User: The target is gamma-glutamylcyclotransferase from Gammaproteobacteria.

Target sequence: MTIRVAVYGTLKKGLSNAHYLEHAHYLGTDCLTDIVLYDLGPWPGARLEASLGIDVEVYEIDTNQLQQLDELEDYDAIEPRNGMYDRIQIETRFGLAWVYLYLLPVEGRPRICSGGWLPGEGRDHRNMNDMEETTI

Starting minibinder: SSIKELANDFLDYLLPVYNHKLERIDERSDLSGEEKEKEKEELRKKYEDVVKEIREEAEELIAKGETEEKAHAVFADLVIYGMR

Modelled complex:
Amino acid sequence: MTIRVAVYGTLKKGLSNAHYLEHAHYLGTDCLTDIVLYDLGPWPGARLEASLGIDVEVYEIDTNQLQQLDELEDYDAIEPRNGMYDRIQIETRFGLAWVYLYLLPVEGRPRICSGGWLPGEGRDHRNMNDMEETTI
Amino acid sequence: SSIKELANDFLDYLLPVYNHKLERIDERSDLSGEEKEKEKEELRKKYEDVVKEIREEAEELIAKGETEEKAHAVFADLVIYGMR
Repeated sequence: MTIRVAVYGTLKKGLSNAHYLEHAHYLGTDCLTDIVLYDLGPWPGARLEASLGIDVEVYEIDTNQLQQLDELEDYDAIEPRNGMYDRIQIETRFGLAWVYLYLLPVEGRPRICSGGWLPGEGRDHRNMNDMEETTI
Repeated sequence: SSIKELANDFLDYLLPVYNHKLERIDERSDLSGEEKEKEKEELRKKYEDVVKEIREEAEELIAKGETEEKAHAVFADLVIYGMR
């Protein structure tokens, strides 16, 4: 069974959790307008909201890898509201892929409407205003 | 100083996670009031332990001159798995 995941945060190449995908088959990049990111501090969370395009990396994974990612994201398959992230299938240029969606309130968190979570110190977005909407 | 700021970022993230899990326990229709209180107490202990560990690890990482990248990985593991 072919399973794909599209990742936007610390699972991306060169970021702190990239090792979870080190044995996965990397398919390429895409830019998703169906999601927006919120800056949660140490990492981002996506919401199903229209954006100007969020950069993602798409991987082909097996069921064991999906289970490991579900544990990482605190996804509860029986009752997603008990976990920190839900996941849904979103169309990518490589086919449908799972995308993790943050379930807790995002009021007051900086919003990232284009681009993505940048490589670096993991705090790059805390003190930046370049990714927040400042236009009408 | 930057490791201390990072530790505070993780602690600020952890608090709403803890509150969310408490709310989910209170919403369980399959648990008695006594069972709910037991689970909330166990969660509180885990939360307090994670807070303590983040603070202790921050001091140790600073003393060793570790990088912010290393500190991020250490704190991430504590936050992700500490209340499981």

Expert: Every structure and binding outcome here comes from computation, and none has been measured.

User: What is the expected binding outcome of D12->N in the binder?

Expert: Probably unchanged binding. Aspartate and asparagine alike only graze target R109 from the binder's first helix, so the charge appears to matter little in this pose. Binder H20 loses a hydrogen bond to the backbone of target R81, at no evident cost. The starting design remains the template.

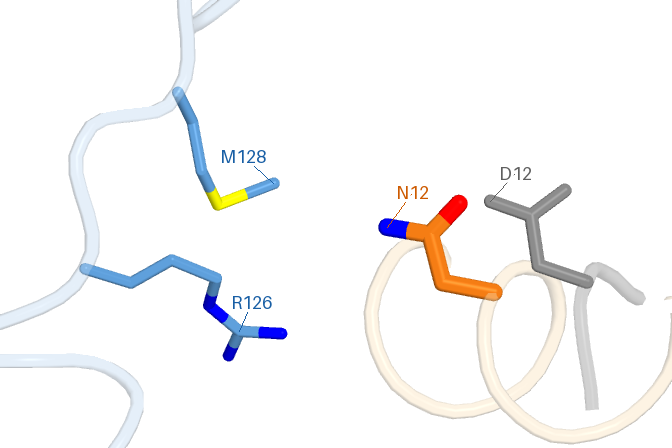
D12->N near target R126 and M128, with the old side chain gray, the new one orange and target residues blue. Each close-up shows one of several predicted models, with close polar atoms joined by dashes; the text goes by what most predictions agree on, which may be fewer bonds.

User: Is K52->A something I'd regret ordering, binding-wise?

Expert: Not really; predicted binding is about the same. Position 52 lies in the binder's second helix, where neither residue makes lasting contact with the target. The template keeps K52.

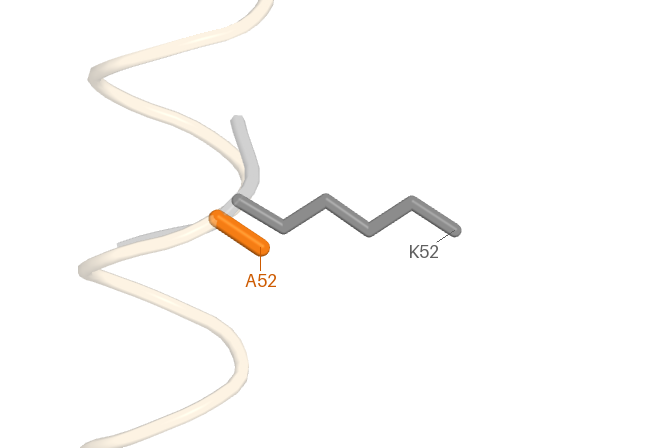
K52->A, with no target residue close enough to draw.

User: Does the D9->T + P16->M + V17->S + K21->M variant bind less or more avidly than the template?

Expert: Far less avidly, by prediction, so it is dropped. In the template, binder D9 and P16 only brush the target, but V17 rests against target M84 and K21 forms a salt bridge with target D74. Serine offers less nonpolar surface and methionine has no charge, which may explain the decline. The variant has no reliable pose, however, and no single replacement can be blamed.

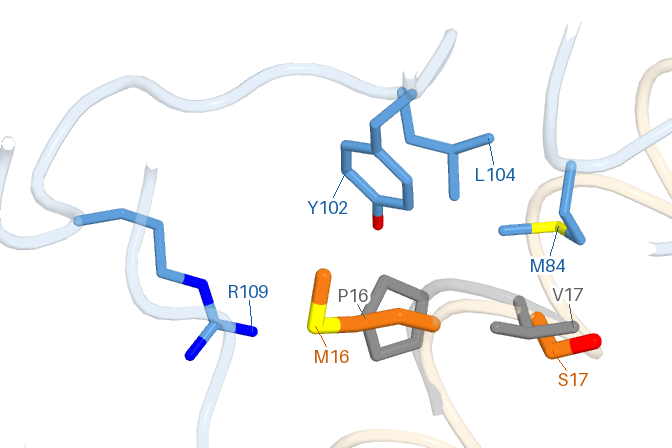
P16->M and V17->S laid onto the earlier pose, beside target M84, Y102, L104 and R109.

User: What should I expect from N19->E + R24->M + D49->E + Y81->H?

Expert: Probably unchanged binding, though the pose shifts. Binder R24 hydrogen-bonds to target N82 and the backbone of R81, while M24 only leans on R81. Binder position 81 also loses its hydrogen bond to target Y20, and positions 19 and 49 stay out of contact. Removing the repulsion between the two arginines might offset the lost bonds. The template stays as it is.

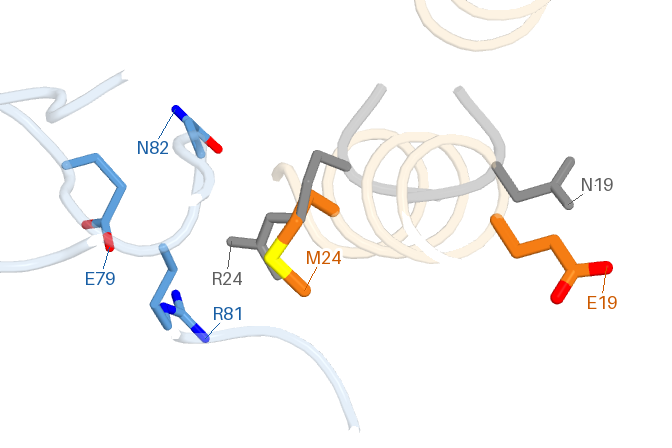
R24->M and N19->E, with target E79, R81 and N82.

User: Would I regret ordering P16->A?

Expert: No, predicted binding improves greatly, and this becomes the template. Both residues barely reach target L104, and the only gain in contact is distant, between binder H72 and target W43. The likelier explanation is the backbone: proline lacks the amide hydrogen that a helix uses for hydrogen bonding. Alanine may let the first helix form more regularly and present its side chains better.

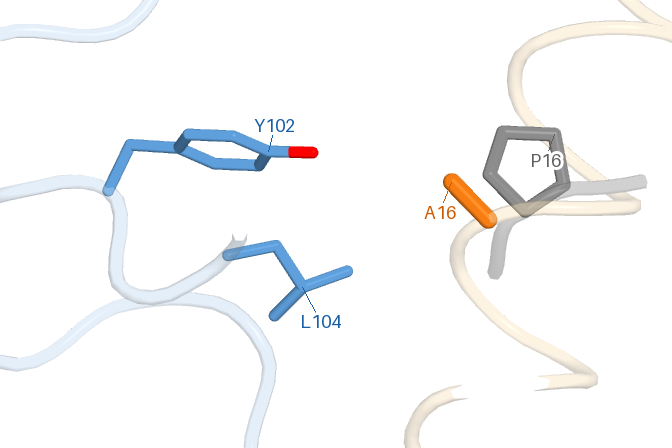
P16->A beside target Y102 and L104.

User: Is L6->E + F10->S + Y13->L + K21->H a weaker or stronger binder than the template?

Expert: Weaker, as modelled, and it is not kept. Binder F10 lies against target P42 and W43, whereas serine only skims P42. Leucine at 13 retains tyrosine's contacts with target L40, P42 and W43 but misses M84 and Y102. H21 gives up the salt bridge to target D74, and position 6 stays peripheral. Reduced aromatic coverage and the lost charge pair are both plausible causes.

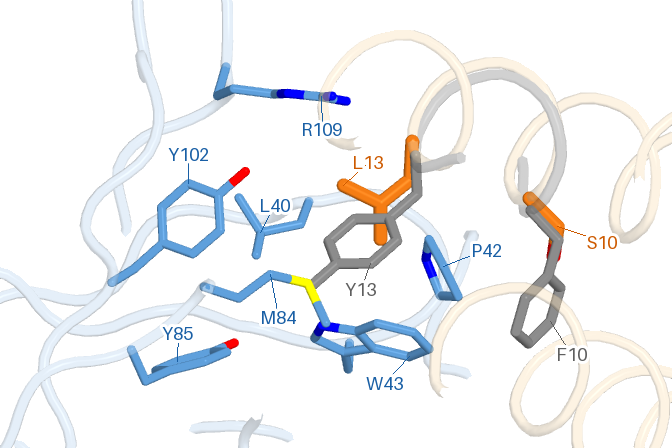
Y13->L and F10->S, with target L40, P42, W43, M84 and Y102.

User: What is the expected outcome of D12->M + K21->S + A76->M + Y81->F?

Expert: Probably much diminished binding, so the template stands. In the current template, binder D12 and K21 form salt bridges with target R109 and D74, and neither replacement can do that. A76 sits against target W43, where methionine may be too large, while Y81 makes only slight contact. With no trustworthy pose for the variant, these explanations remain guesses.

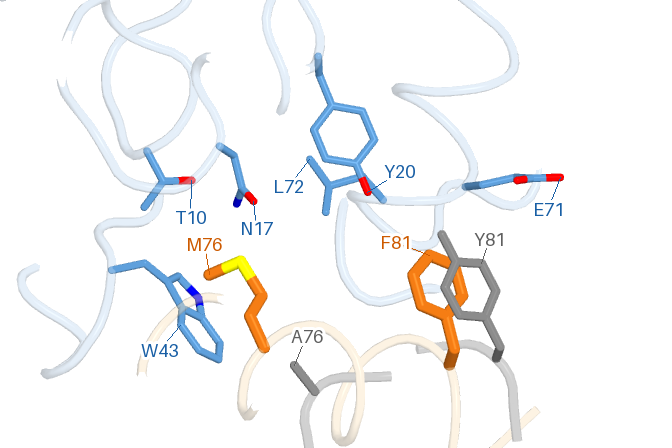
A76->M and Y81->F, with target N17, Y20, W43 and L72.

User: Would ordering E5->S + V17->F + H72->A + R84->D be a mistake for binding?

Expert: Probably; predicted binding is far worse, and the variant is discarded. No dependable pose emerges. Binder E5 has no steady partner, but phenylalanine may crowd V17's place against target M84. Alanine cannot reproduce binder H72's hydrogen bond to the backbone of target P42, and D84 would put a negative charge where arginine paired with target D74. Any of these could contribute.

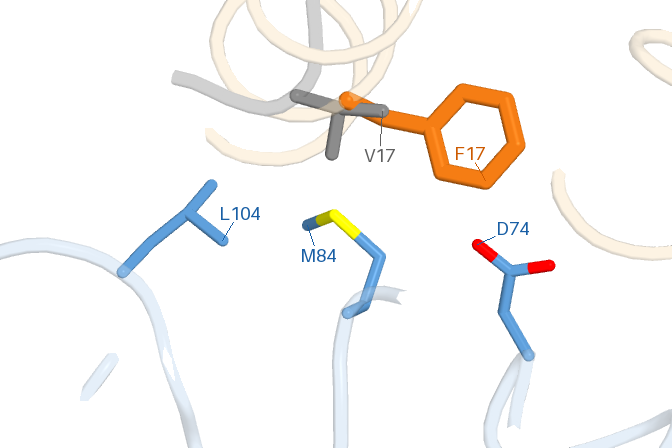
V17->F, with target D74, M84 and L104.

User: Does S1->L + E5->Q + L6->V + A16->V bind less or more avidly?

Expert: Far less avidly in the prediction, so nothing carries forward. Binder L1 gains contact with target G120 and Q5 grazes R123, while both valines are out of contact. Farther along, binder H20 loses its hydrogen bond to the backbone of target G83, and K21 its salt bridge to D74. Valine suits helices less well than alanine or leucine and may unsettle this one, though no replacement is isolated.

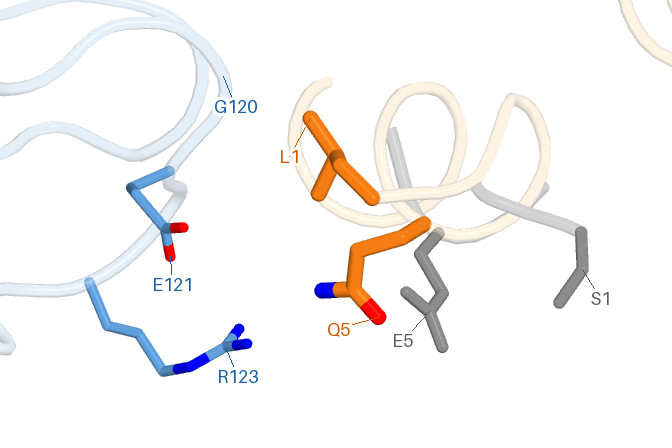
S1->L and E5->Q near target G120, E121 and R123, with the old binder laid onto the new pose.

User: What is E5->A expected to do?

Expert: Probably leave binding unchanged. This position near the start of the binder's first helix has no persistent target contact before or after. The template retains E5.

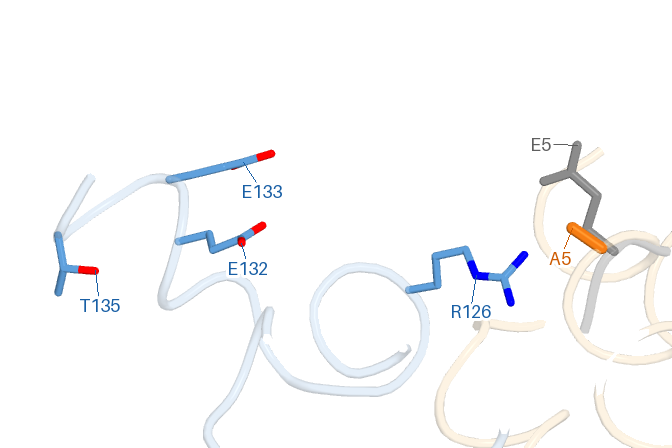
E5->A, with target R126, E132, E133 and T135.

User: Is R55->K an order I'd regret?

Expert: Not really; computed binding holds level. The replacement preserves a positive charge on the binder's second helix, and neither side chain engages the target. R55 stays.

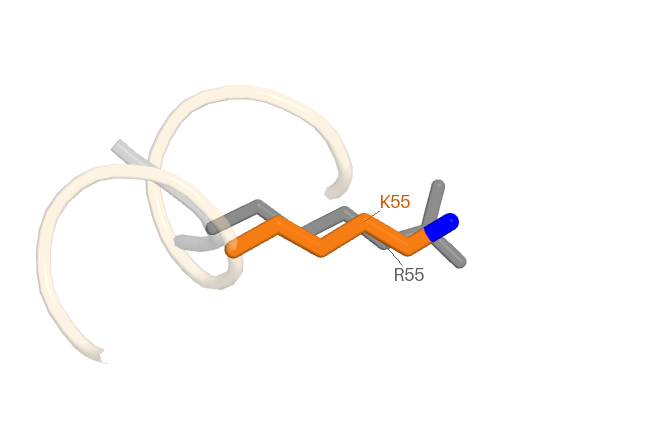
R55->K, with no target residue within drawing range.

User: Does R84->Q bind less or more avidly than the template?

Expert: More avidly, as predicted, and it becomes the template. Arginine at the binder's C-terminus makes a salt bridge with target D74 and a hydrogen bond to the backbone of E71, while glutamine merely brushes E71. Elsewhere, binder K21 gains a hydrogen bond to the backbone of target N82, and binder H72 trades contact with W43 for a hydrogen bond to S16. Releasing the tail may let the helices settle more favorably, since the local contacts alone don't explain the gain.

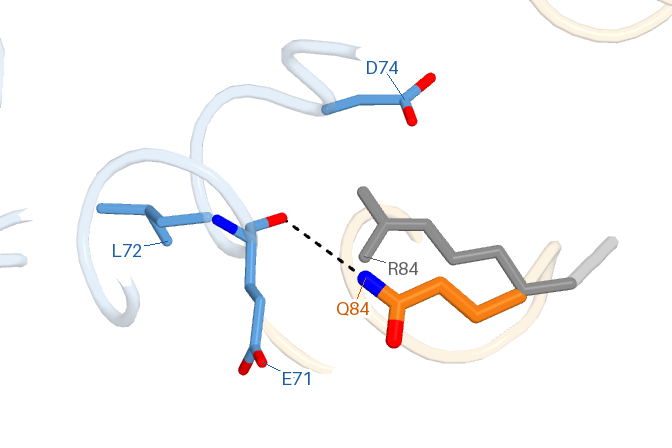
R84->Q, with target E71, L72 and D74.

User: What is the likely binding outcome of I80->Q?

Expert: Probably diminished binding, so the template keeps I80. Both side chains reach from the binder's third helix to target W43 and L72, but the new hydrogen bonds to target N82 and S16 disappear. In this setting, a polar amide may sit less comfortably than isoleucine against those hydrophobic residues.

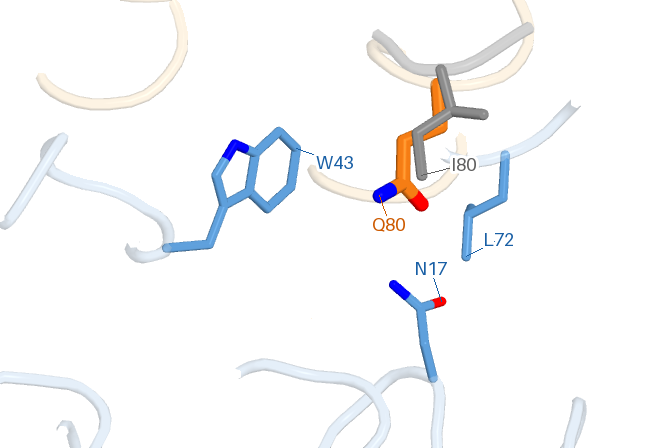
I80->Q, with target N17, W43 and L72.

User: Would I regret K40->R?

Expert: Not really; predicted binding is about the same. Both are positively charged residues on the binder's second helix, without steady target contact. The template is unchanged.

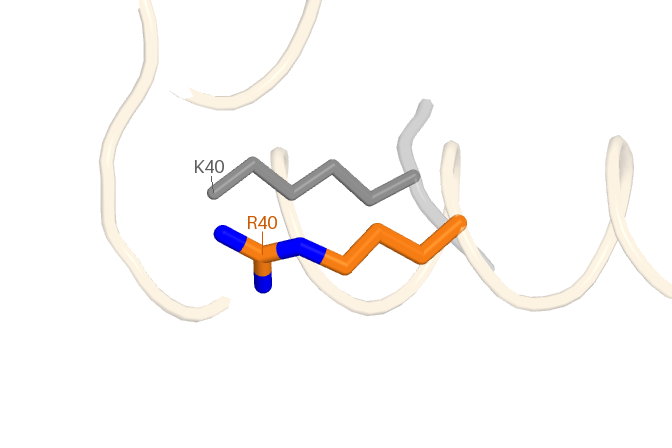
K40->R, with no target residue near enough to show.

User: Does K4->L + A76->G + I80->Q + G82->K bind less or more avidly?

Expert: More avidly, as modelled, and all four replacements enter the template. Binder positions 4 and 82 remain out of contact, G76 touches target W43 less than alanine did, and Q80 still lies against W43 and L72. Binder D9 now meets target P42, and Q84 contacts D74 and hydrogen-bonds to the backbone of L72, although K21 loses its bond to N82.

Since I80->Q alone was unfavorable, context evidently matters. Glycine might make room around target W43, or L4 and K82 might steady the binder's helices, but the credit cannot be divided.

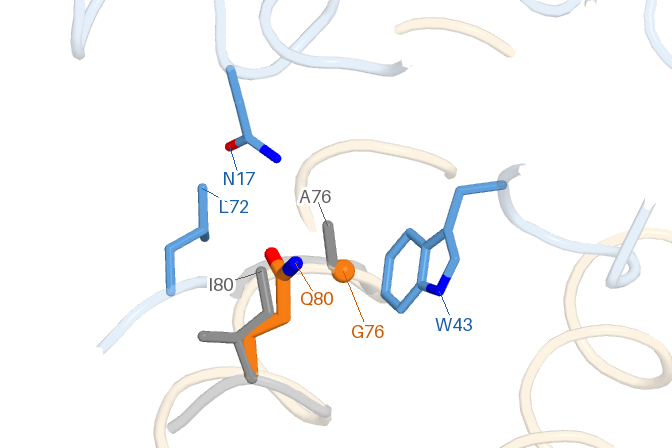
I80->Q and A76->G, with target N17, W43 and L72.

User: What is the expected outcome of K40->R on this template?

Expert: Probably unchanged binding again. Binder position 40 still has no regular partner on the target, and lysine stays.

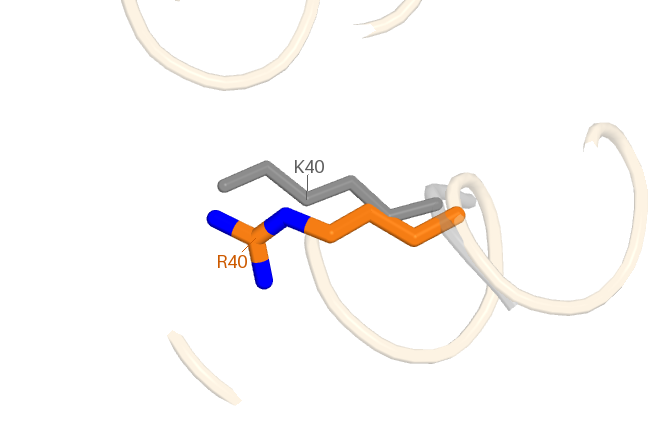
K40->R, with no target residue close enough to appear.

User: Is L15->G + H72->Y + Q80->I + Q84->R something I'd regret ordering?

Expert: Probably; predicted binding falls sharply, and the variant is set aside. Binder Y72 keeps the hydrogen bond to target P42's backbone and adds contact with S16 and P42. However, I80 misses target L72, R84 moves from target D74 to M84, and binder D9 leaves P42. Position 15 makes no steady contact, but glycine there could weaken the first helix. The individual effects cannot be separated.

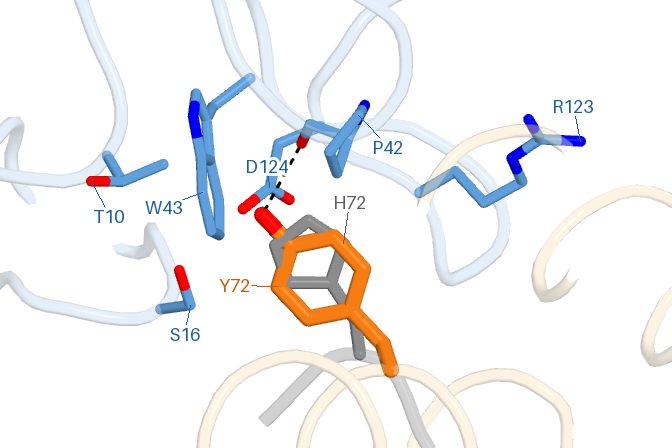
H72->Y, with target S16, P42, W43 and R123.

User: Does Q80->W bind less or more avidly?

Expert: Far less avidly, by prediction, so Q80 stays. Glutamine fits against target W43 and L72, whereas the tryptophan variant yields no credible pose. A site that accommodates isoleucine or glutamine probably lacks room for a rigid double ring.

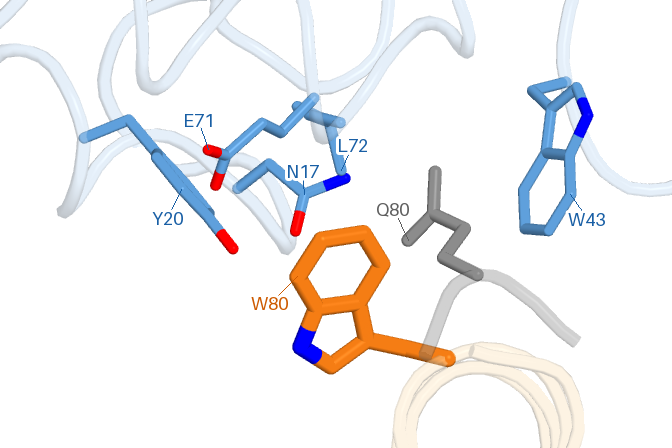
Q80->W, with target N17, Y20, W43 and L72.

User: What binding outcome is expected for A16->W?

Expert: Probably much diminished binding, and the template keeps A16. Alanine just grazes target L104, while tryptophan reaches P105 and R109. Other contacts appear too, including a hydrogen bond from binder Y13 to target Y102. Yet Y13 loses target M84, and binder D9 leaves G41 and P42 for R123. The bulky ring appears to push the first helix out of its preferred seat.

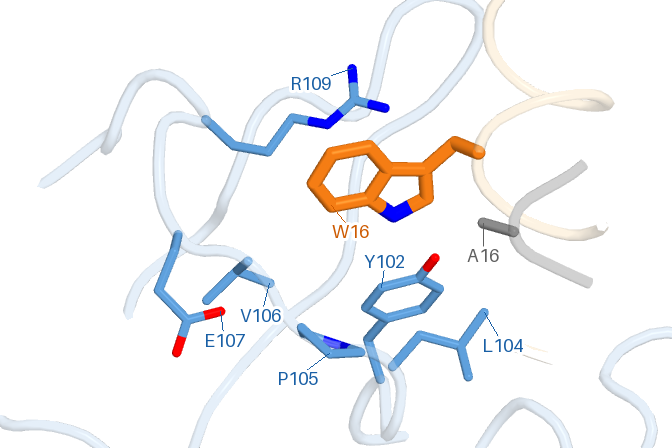
A16->W, with target Y102, L104, P105 and R109.

User: Which design is best overall?

Expert: The one carrying K4->L + P16->A + A76->G + I80->Q + G82->K + R84->Q. It has a confidently modelled interface and is predicted to bind far better than the starting design.

Final sequence: SSILELANDFLDYLLAVYNHKLERIDERSDLSGEEKEKEKEELRKKYEDVVKEIREEAEELIAKGETEEKAHAVFGDLVQYKMQ

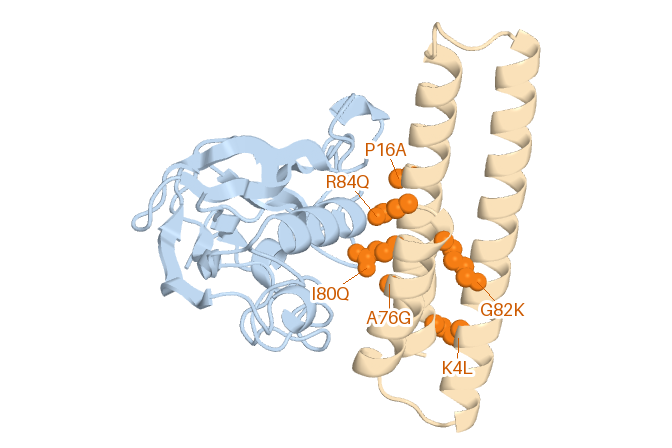
The final complex, with the target pale blue, the binder pale orange and side chains that differ from the start as orange spheres.

User: What does this target want from a binder?

Expert: The predictions favor two helices covering target L40, P42, W43 and M84. On the binder's first helix, aromatic F10 and Y13 and compact V17 supply the nonpolar surface, H20 hydrogen-bonds to the target backbone, and positive K21 pairs with target D74. These preferences rest on contacts and combined replacements. The clearest single lesson is small, helix-friendly alanine at binder position 16.

On the binder's third helix, H72 bonds to the backbone of target P42, E68 pairs with target R123, and V79 and Q80 lie against W43. The predictions favor a small residue at 76 and a medium-sized one at 80, with glutamine there succeeding only alongside other replacements. Neutral glutamine is preferred to arginine at the binder's C-terminus.

They disfavor proline at binder position 16, tryptophan at 16 or 80, and combinations that strip away the first helix's aromatic rings or its salt bridge to target D74. The replacements tried on the second helix make little predicted difference.